# Designing a minibinder against a DUF1844 domain-containing protein

The target is a DUF1844 domain-containing protein from Micrococcaceae.

Target sequence: MTDERQAQDVTRMDAPAEIRDIHEVPAVEVITTTAVHVMTAAAVKCGLADSPDARELMDLDEARKLITALAGLVTAAAPEIGSQHAGPLRDGLRSLQLAFREASPFPDAPGKGPGEKFTGPVN

Starting binder: SRKEIFRALLGLMEGIATGQPSDESFEKALDYFKDRSPEGYEMVKKVREAKTPYDAAMLILNFLREQ

Predicted starting complex, target first:
Amino acid sequence: MTDERQAQDVTRMDAPAEIRDIHEVPAVEVITTTAVHVMTAAAVKCGLADSPDARELMDLDEARKLITALAGLVTAAAPEIGSQHAGPLRDGLRSLQLAFREASPFPDAPGKGPGEKFTGPVN
Amino acid sequence: SRKEIFRALLGLMEGIATGQPSDESFEKALDYFKDRSPEGYEMVKKVREAKTPYDAAMLILNFLREQ
């Protein structure tokens, strides 16, 4: 019968805005969600959007920037966050590097694709 | 295939990273997996109930790694 209290739009009594204070967020969480954000943007720019407009959203110059940044982030973070986090991130990065190559009309030489200065050639 | 799985999860990943994933992104992912992968279907259900964006992201990333 007290179900109607639900609509009060209550801020959590024990977790105001400060529960999201950056000083309380572990570095691995910040790094992981940031990496996913970059990964998603790069995928759209590689033409992987799940929409009829996917080709129009493609922008390989922008994808190269995002994949390069992601590769640098993951490479720098790996010794700090451990293999349970770094492994999945590297696999996602590899998938993007391959998608970028597939989308490119003139693929880069091995070792010259986006992020490959950090990861080595992608196969 | 792994590329098709990645594409099916892309909208969900975007929502997790930028805010709240849409009901549409969940339904697209659930529809993709319901006839293809019981494990993927259950993973998406867990993502829907995750308490933090980090938990949701890790569920997806670990699933992708296993594919």

Every structure here is computed, and every statement about binding comes from a prediction of the interface rather than a measurement.

## 1. Ala17Lys

What happens when Ala17Lys puts a long, charged side chain on the binder's first helix? Predicted binding stays about the same. Ala17 rests against the target's Val36 and His37, whereas lysine keeps only His37. The extra length brings no new partner, and the starting binder remains the working design.

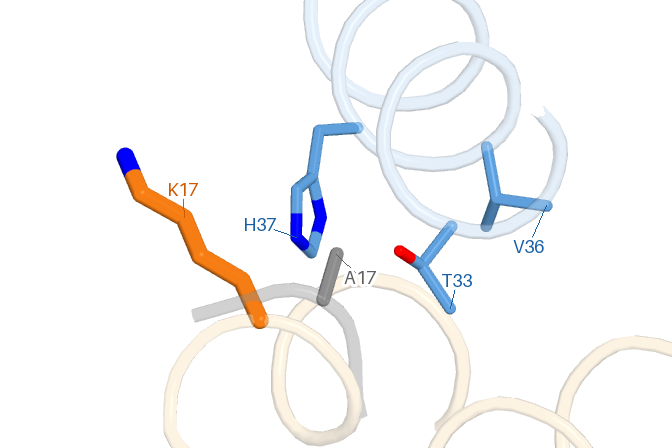
Ala17Lys beside target Thr33, Val36 and His37, with the old side chain in gray, the new one in orange and target residues in blue. Each close-up shows one of several predicted models, with close polar atoms joined by dashes; only those that persist from model to model count as bonds in the text.

## 2. Leu10Val

How does Leu10Val, which shortens a hydrophobic side chain on the same helix, affect the design? The model sees no real change in binding. Leucine packs against target Thr40, Ala43 and Leu48, while valine touches Ala49 instead. The binder's Met13 picks up target Met39 and Thr40, and its Arg7 hydrogen-bonds to the backbone of target Gly47, which may compensate. Leu10 stays.

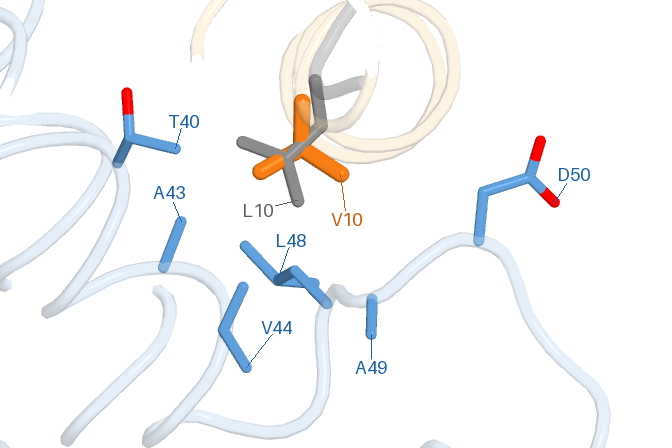
Leu10Val with target Thr40, Ala43, Val44 and the Leu48 to Asp50 loop.

## 3. Arg7Met

What does Arg7Met do by removing a charge from the first helix? Predicted binding is essentially unchanged. Arginine lies against target Leu48 and hydrogen-bonds to its backbone. Methionine preserves the packing without the bond, suggesting that the bond adds little. The mutation is not kept.

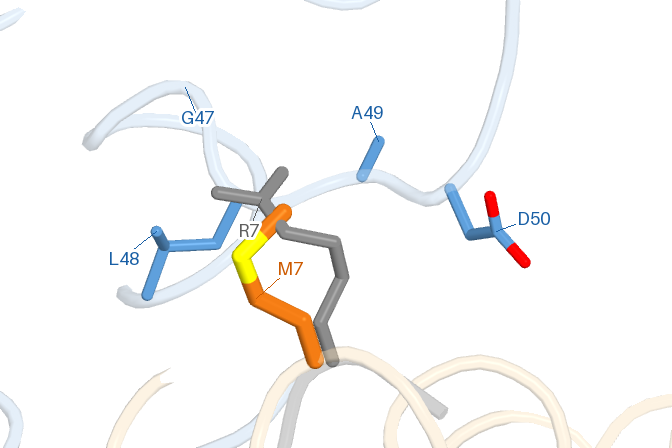
Arg7Met beside target Gly47, Leu48, Ala49 and Asp50.

## 4. Gln20Glu

How does the design respond to Gln20Glu, which adds a negative charge to the loop after the first helix? The mutation is predicted to strengthen binding. Glutamine has no stable partner on the target, but glutamate packs against the target's Ala17. Elsewhere, binder Leu10 loses touch with target Leu48. The new loop contact may help, although alanine has no charge to explain a preference for glutamate. This mutant becomes the working design.

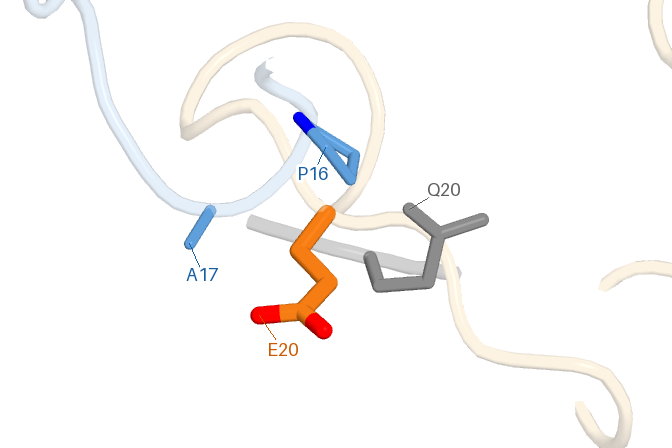
Gln20Glu near the target's Pro16 and Ala17.

## 5. Ala17Lys and Lys28Arg

What follows when Ala17Lys is paired with Lys28Arg on the second helix? The result is a predicted loss. Lys17 again keeps target His37 and gives up Val36. Arg28 retains lysine's salt bridge to target Asp50 and also packs against it. The binder shifts on the target, its Leu10 regaining Leu48 and its Thr18 leaving His37.

Ala17Lys alone was neutral in the starting binder, so Arg28 or the combination may be responsible, but Lys28Arg is never tested alone. Neither mutation is kept.

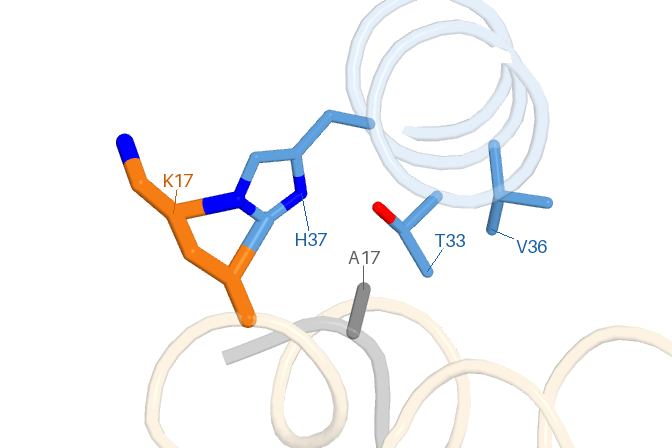
The Ala17Lys mutation with target Thr33, Val36 and His37.

## 6. Met13Tyr

What is the effect of an aromatic ring on the first helix, introduced by Met13Tyr? Predicted binding is much weaker. Both side chains pack against target Val36 and Thr40, so the differences lie around them. Binder Ala57 gains Val36, but binder Ala17, Thr18 and Arg7 lose Val36, His37 and Asp50, respectively. A rigid ring probably fits against this target helix less easily than flexible methionine, disturbing its neighbors. Met13 is retained.

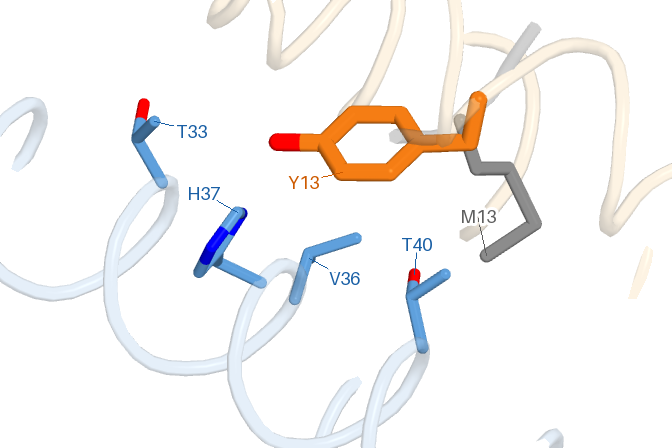
Met13Tyr with target Thr33, Val36, His37 and Thr40.

## 7. Ala17Val and Ala57Leu

How does the binder fare when Ala17Val and Ala57Leu enlarge alanines on its first and fourth helices? By the model, it is more likely to bind. Val17 keeps alanine's contacts with target Val36 and His37. Ala57 only grazes target Thr32 and Val36, whereas Leu57 packs against Thr33 and Val36. Binder Leu10 also recovers target Leu48, though Glu14 loses Thr40, Thr18 loses His37, and Arg2 loses a hydrogen bond to Ser95.

Fuller hydrophobic cover around Val36 is a plausible reason, but this mutant cannot divide the credit. Both mutations enter the working design.

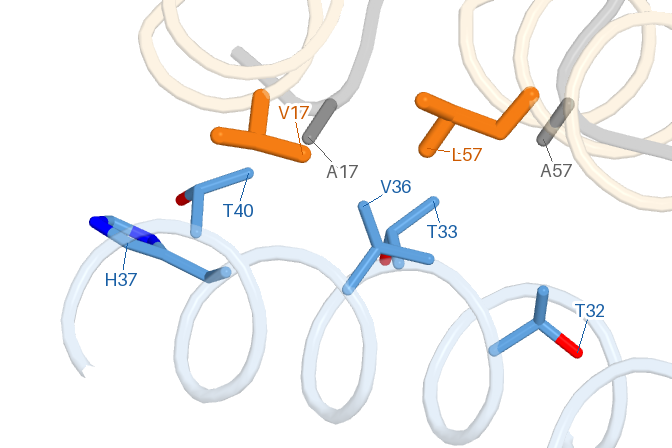
Ala17Val and Ala57Leu with target Thr32, Thr33, Val36, His37 and Thr40.

## 8. Arg48Glu

What comes of reversing a charge on the third helix with Arg48Glu? There is no clear predicted gain or loss. Arginine only brushes the target's Met13 and Asp14, and glutamate has no lasting contact, as befits a peripheral position. The salt bridge from binder Lys28 to target Asp50 also disappears, apparently at little cost. The working design keeps Arg48.

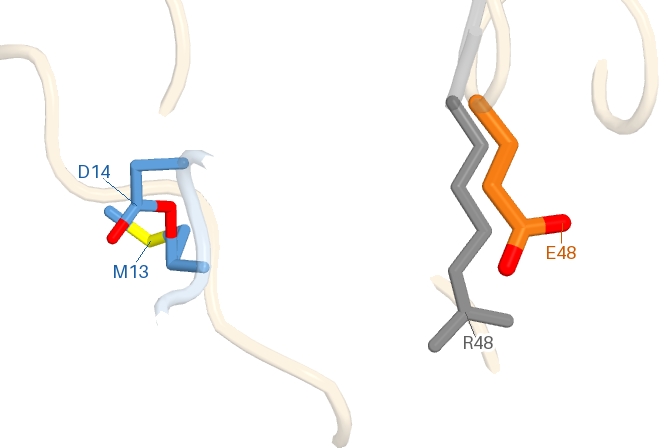
Arg48Glu near the target's Met13 and Asp14.

## 9. Leu10Phe

What does Leu10Phe do by placing a larger hydrophobic residue on the first helix? It is predicted to weaken binding sharply. Phenylalanine keeps target Thr40 and Ala43 and exchanges Leu48 for Val44 and Ala49, while binder Leu61 gains target Pro88.

Losing Leu48 is an unlikely explanation by itself, since valine lost it without penalty. More likely, this site accommodates a branched aliphatic side chain better than a broad ring. Leu10 stays.

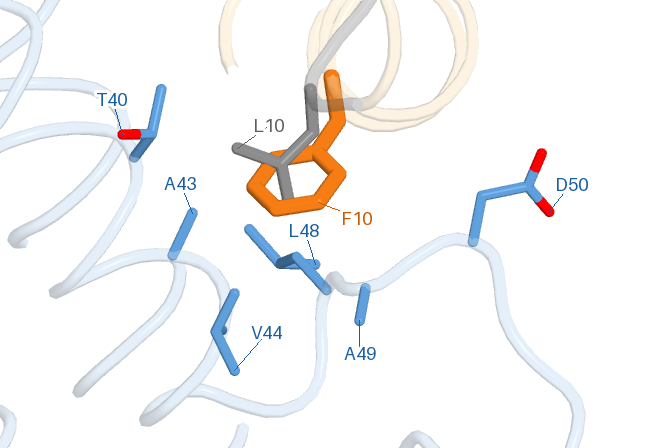
Leu10Phe among target Thr40, Ala43, Val44, Leu48, Ala49 and Asp50.

## 10. Arg65Glu

How does Arg65Glu, a charge reversal near the end of the fourth helix, turn out? It brings a large predicted gain. Arg65 packs against target Gly87, Pro88 and Asp91 and forms a salt bridge with Asp91. Glutamate still touches Pro88 and Asp91 but cannot make that bridge. Instead, the binder's Arg2 pairs with Asp91 and hydrogen-bonds to target Ser95.

Placing an acid beside an acid would ordinarily be unfavorable. One reading is that Arg65 competes with Arg2 for Asp91, and that glutamate lets Arg2 settle into a better arrangement. Glu65 joins the working design.

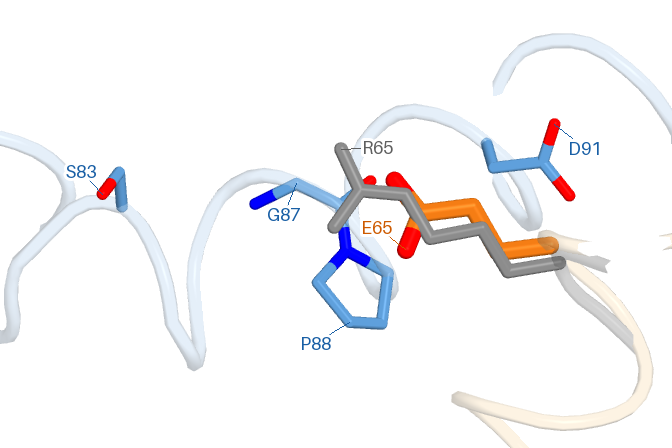
Arg65Glu with target Ser83, Gly87, Pro88 and Asp91.

## 11. Phe6Met and Leu61Tyr

What happens when Phe6Met removes a ring from the first helix and Leu61Tyr adds one to the fourth? The mutant is far less likely to bind, by the model. In the working design, Phe6 packs against target Met39, Ala43 and Leu48, and Leu61 against Val36. The mutant cannot be placed reliably on the target, so its contacts are unknown. Lost packing at position 6, crowding at position 61, or both could be responsible. Neither mutation is carried forward.

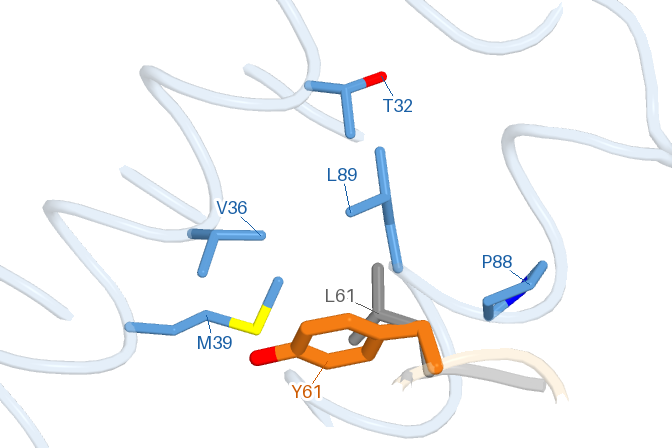
The Leu61Tyr mutation with target Thr32, Val36, Met39, Pro88 and Leu89.

## 12. Val17Ala

What does restoring the original first-helix residue with Val17Ala do? Predicted binding holds steady. Alanine reaches target Val36 and His37 just as valine does. Binder Glu14 and Thr18 regain target Thr40 and His37, while binder Met13 loses Val36. Valine therefore seems dispensable with Leu57 and Glu65 present, though it stays in the working design.

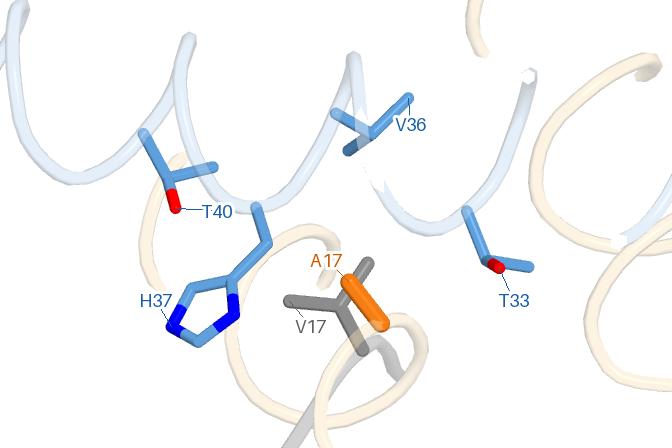
Val17Ala beside target Thr33, Val36, His37 and Thr40.

## 13. Leu57Ala

And what does Leu57Ala do by restoring alanine on the fourth helix? This too leaves predicted binding about level. Leucine's packing on target Thr33 and Val36 dwindles to a light touch on Val36. Binder Met58 gains target Thr32, and Leu61 gains Met39 and Leu89, perhaps making up the difference.

Thus either Val17 or Leu57 can be reverted singly in this background, and their earlier predicted gain cannot be assigned to one of them. Leu57 is retained.

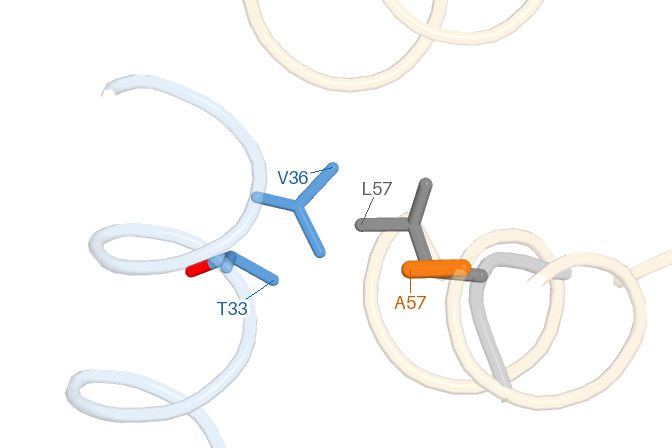
Leu57Ala beside target Thr33 and Val36.

## 14. Thr18His

How does Thr18His, at the end of the first helix, change matters? The prediction for binding hardly moves. Threonine only skims target His37, and the larger histidine does no more. The position appears to lie at the rim of the interface, and Thr18 stays.

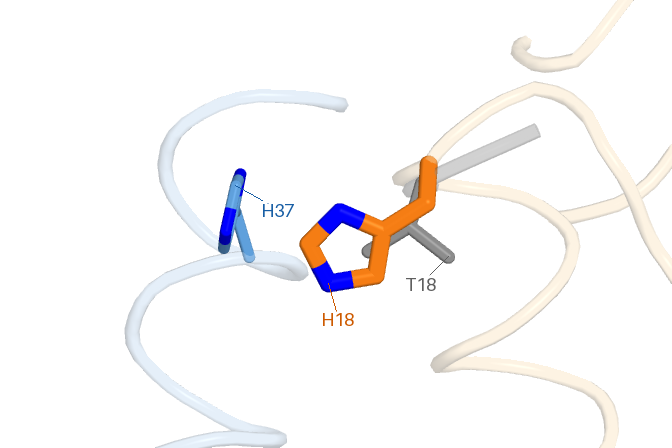
Thr18His near target His37.

## 15. Leu61Ile

What is the effect of moving a side-chain branch on the fourth helix with Leu61Ile? The mutant is about as likely to bind, by the model. Isoleucine keeps leucine's contact with target Val36 and adds Pro88 and Leu89. Binder Leu10 gains target Val44, while Met13 loses Val36. Either aliphatic shape seems to fit, and the wider reach brings no predicted advantage. Leu61 remains.

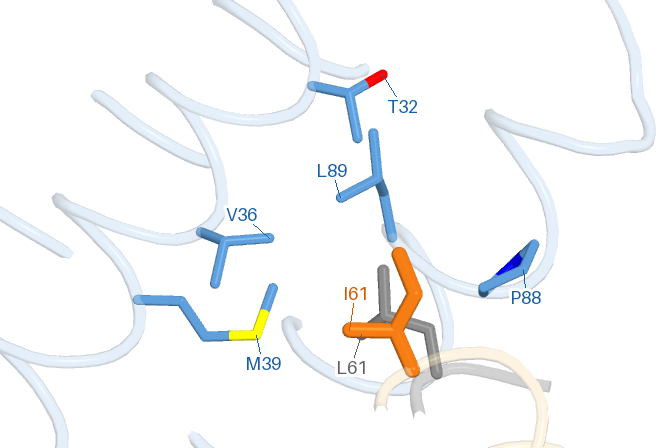
Leu61Ile with target Thr32, Val36, Met39, Pro88 and Leu89.

## 16. Glu14Asn

What results when Glu14Asn shortens and neutralizes a first-helix side chain? Predicted binding is much as before. Both residues make only glancing contact with target Thr40, so neither the charge nor the length appears important here. The working design is unchanged.

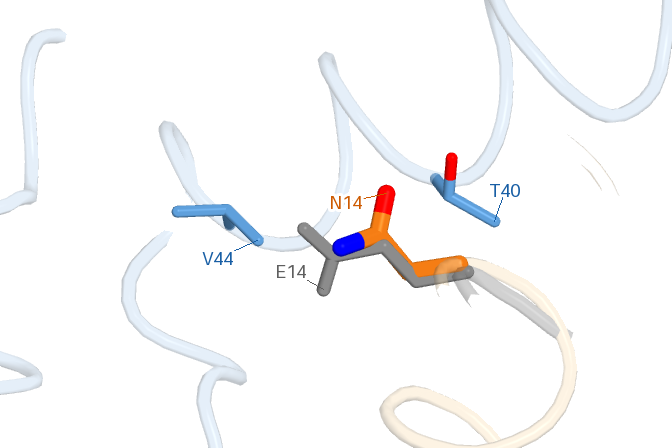
Glu14Asn near target Thr40 and Val44.

## 17. Val17Ile and Glu65Ala

How does the design respond to Val17Ile on the first helix together with Glu65Ala on the fourth? A large predicted loss follows. Ile17 keeps valine's contacts with target Val36 and His37, and binder Met13 gains Thr40. Ala65 still touches target Asp91 but loses Pro88, and the salt bridge from binder Arg2 to Asp91 disappears.

That lost bridge points toward position 65, and hints that glutamate does more than remove a competing arginine, perhaps by helping to orient Arg2. Neither mutation is tested alone, however, so isoleucine may share the blame. Both are dropped.

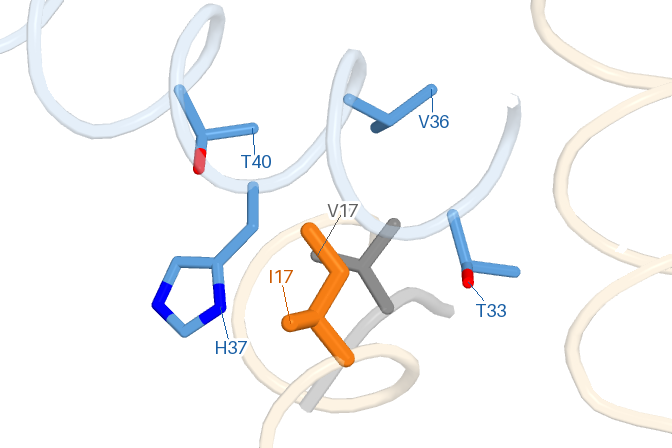
The Val17Ile mutation with target Thr33, Val36, His37 and Thr40.

## The resulting design

The best design is mutant 10, which carries Ala17Val, Gln20Glu, Ala57Leu and Arg65Glu. Its predicted binding is much stronger than that of the starting binder, and its interface is modelled with confidence.

Final binder: SRKEIFRALLGLMEGIVTGEPSDESFEKALDYFKDRSPEGYEMVKKVREAKTPYDALMLILNFLEEQ

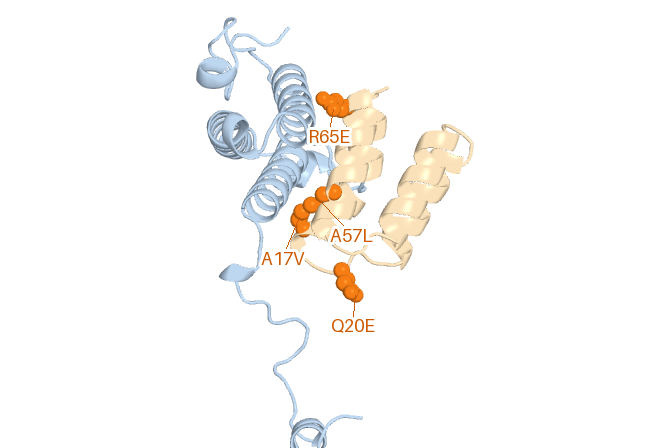
The final complex, with the target in pale blue, the binder in pale orange and side chains that differ from the start as orange spheres.

## What this target wants

The predictions favor hydrophobic cover along the target helix from Thr32 to Ala43 and onto the Leu48 loop. Binder Phe6 and Leu10 serve the Ala43 and Leu48 end, while Met13, Val17, Leu57 and Leu61 surround Val36. Position 10 accepts leucine or valine, position 13 prefers methionine to tyrosine, and position 61 accepts leucine or isoleucine. Either 17 or 57 can return to alanine singly. Tyr54 and Met58, never mutated, pack against target His85, to which Tyr54 also hydrogen-bonds.

Among charged residues, the predictions favor glutamate at binder positions 20 and 65, the latter accompanying Arg2's bonds to target Asp91 and Ser95. Binder Lys3 pairs with target Glu102 and Lys28 with Asp50, though the Lys28 bridge appears dispensable. Positions 7, 14, 18 and 48 tolerate the substitutions tried.

The predictions argue against aromatic rings at 10 and 13, against arginine at 65, and against the pairs Lys17 with Arg28, Met6 with Tyr61, and Ile17 with Ala65. They favor side chains that fit alongside their neighbors over those that simply reach more of the target.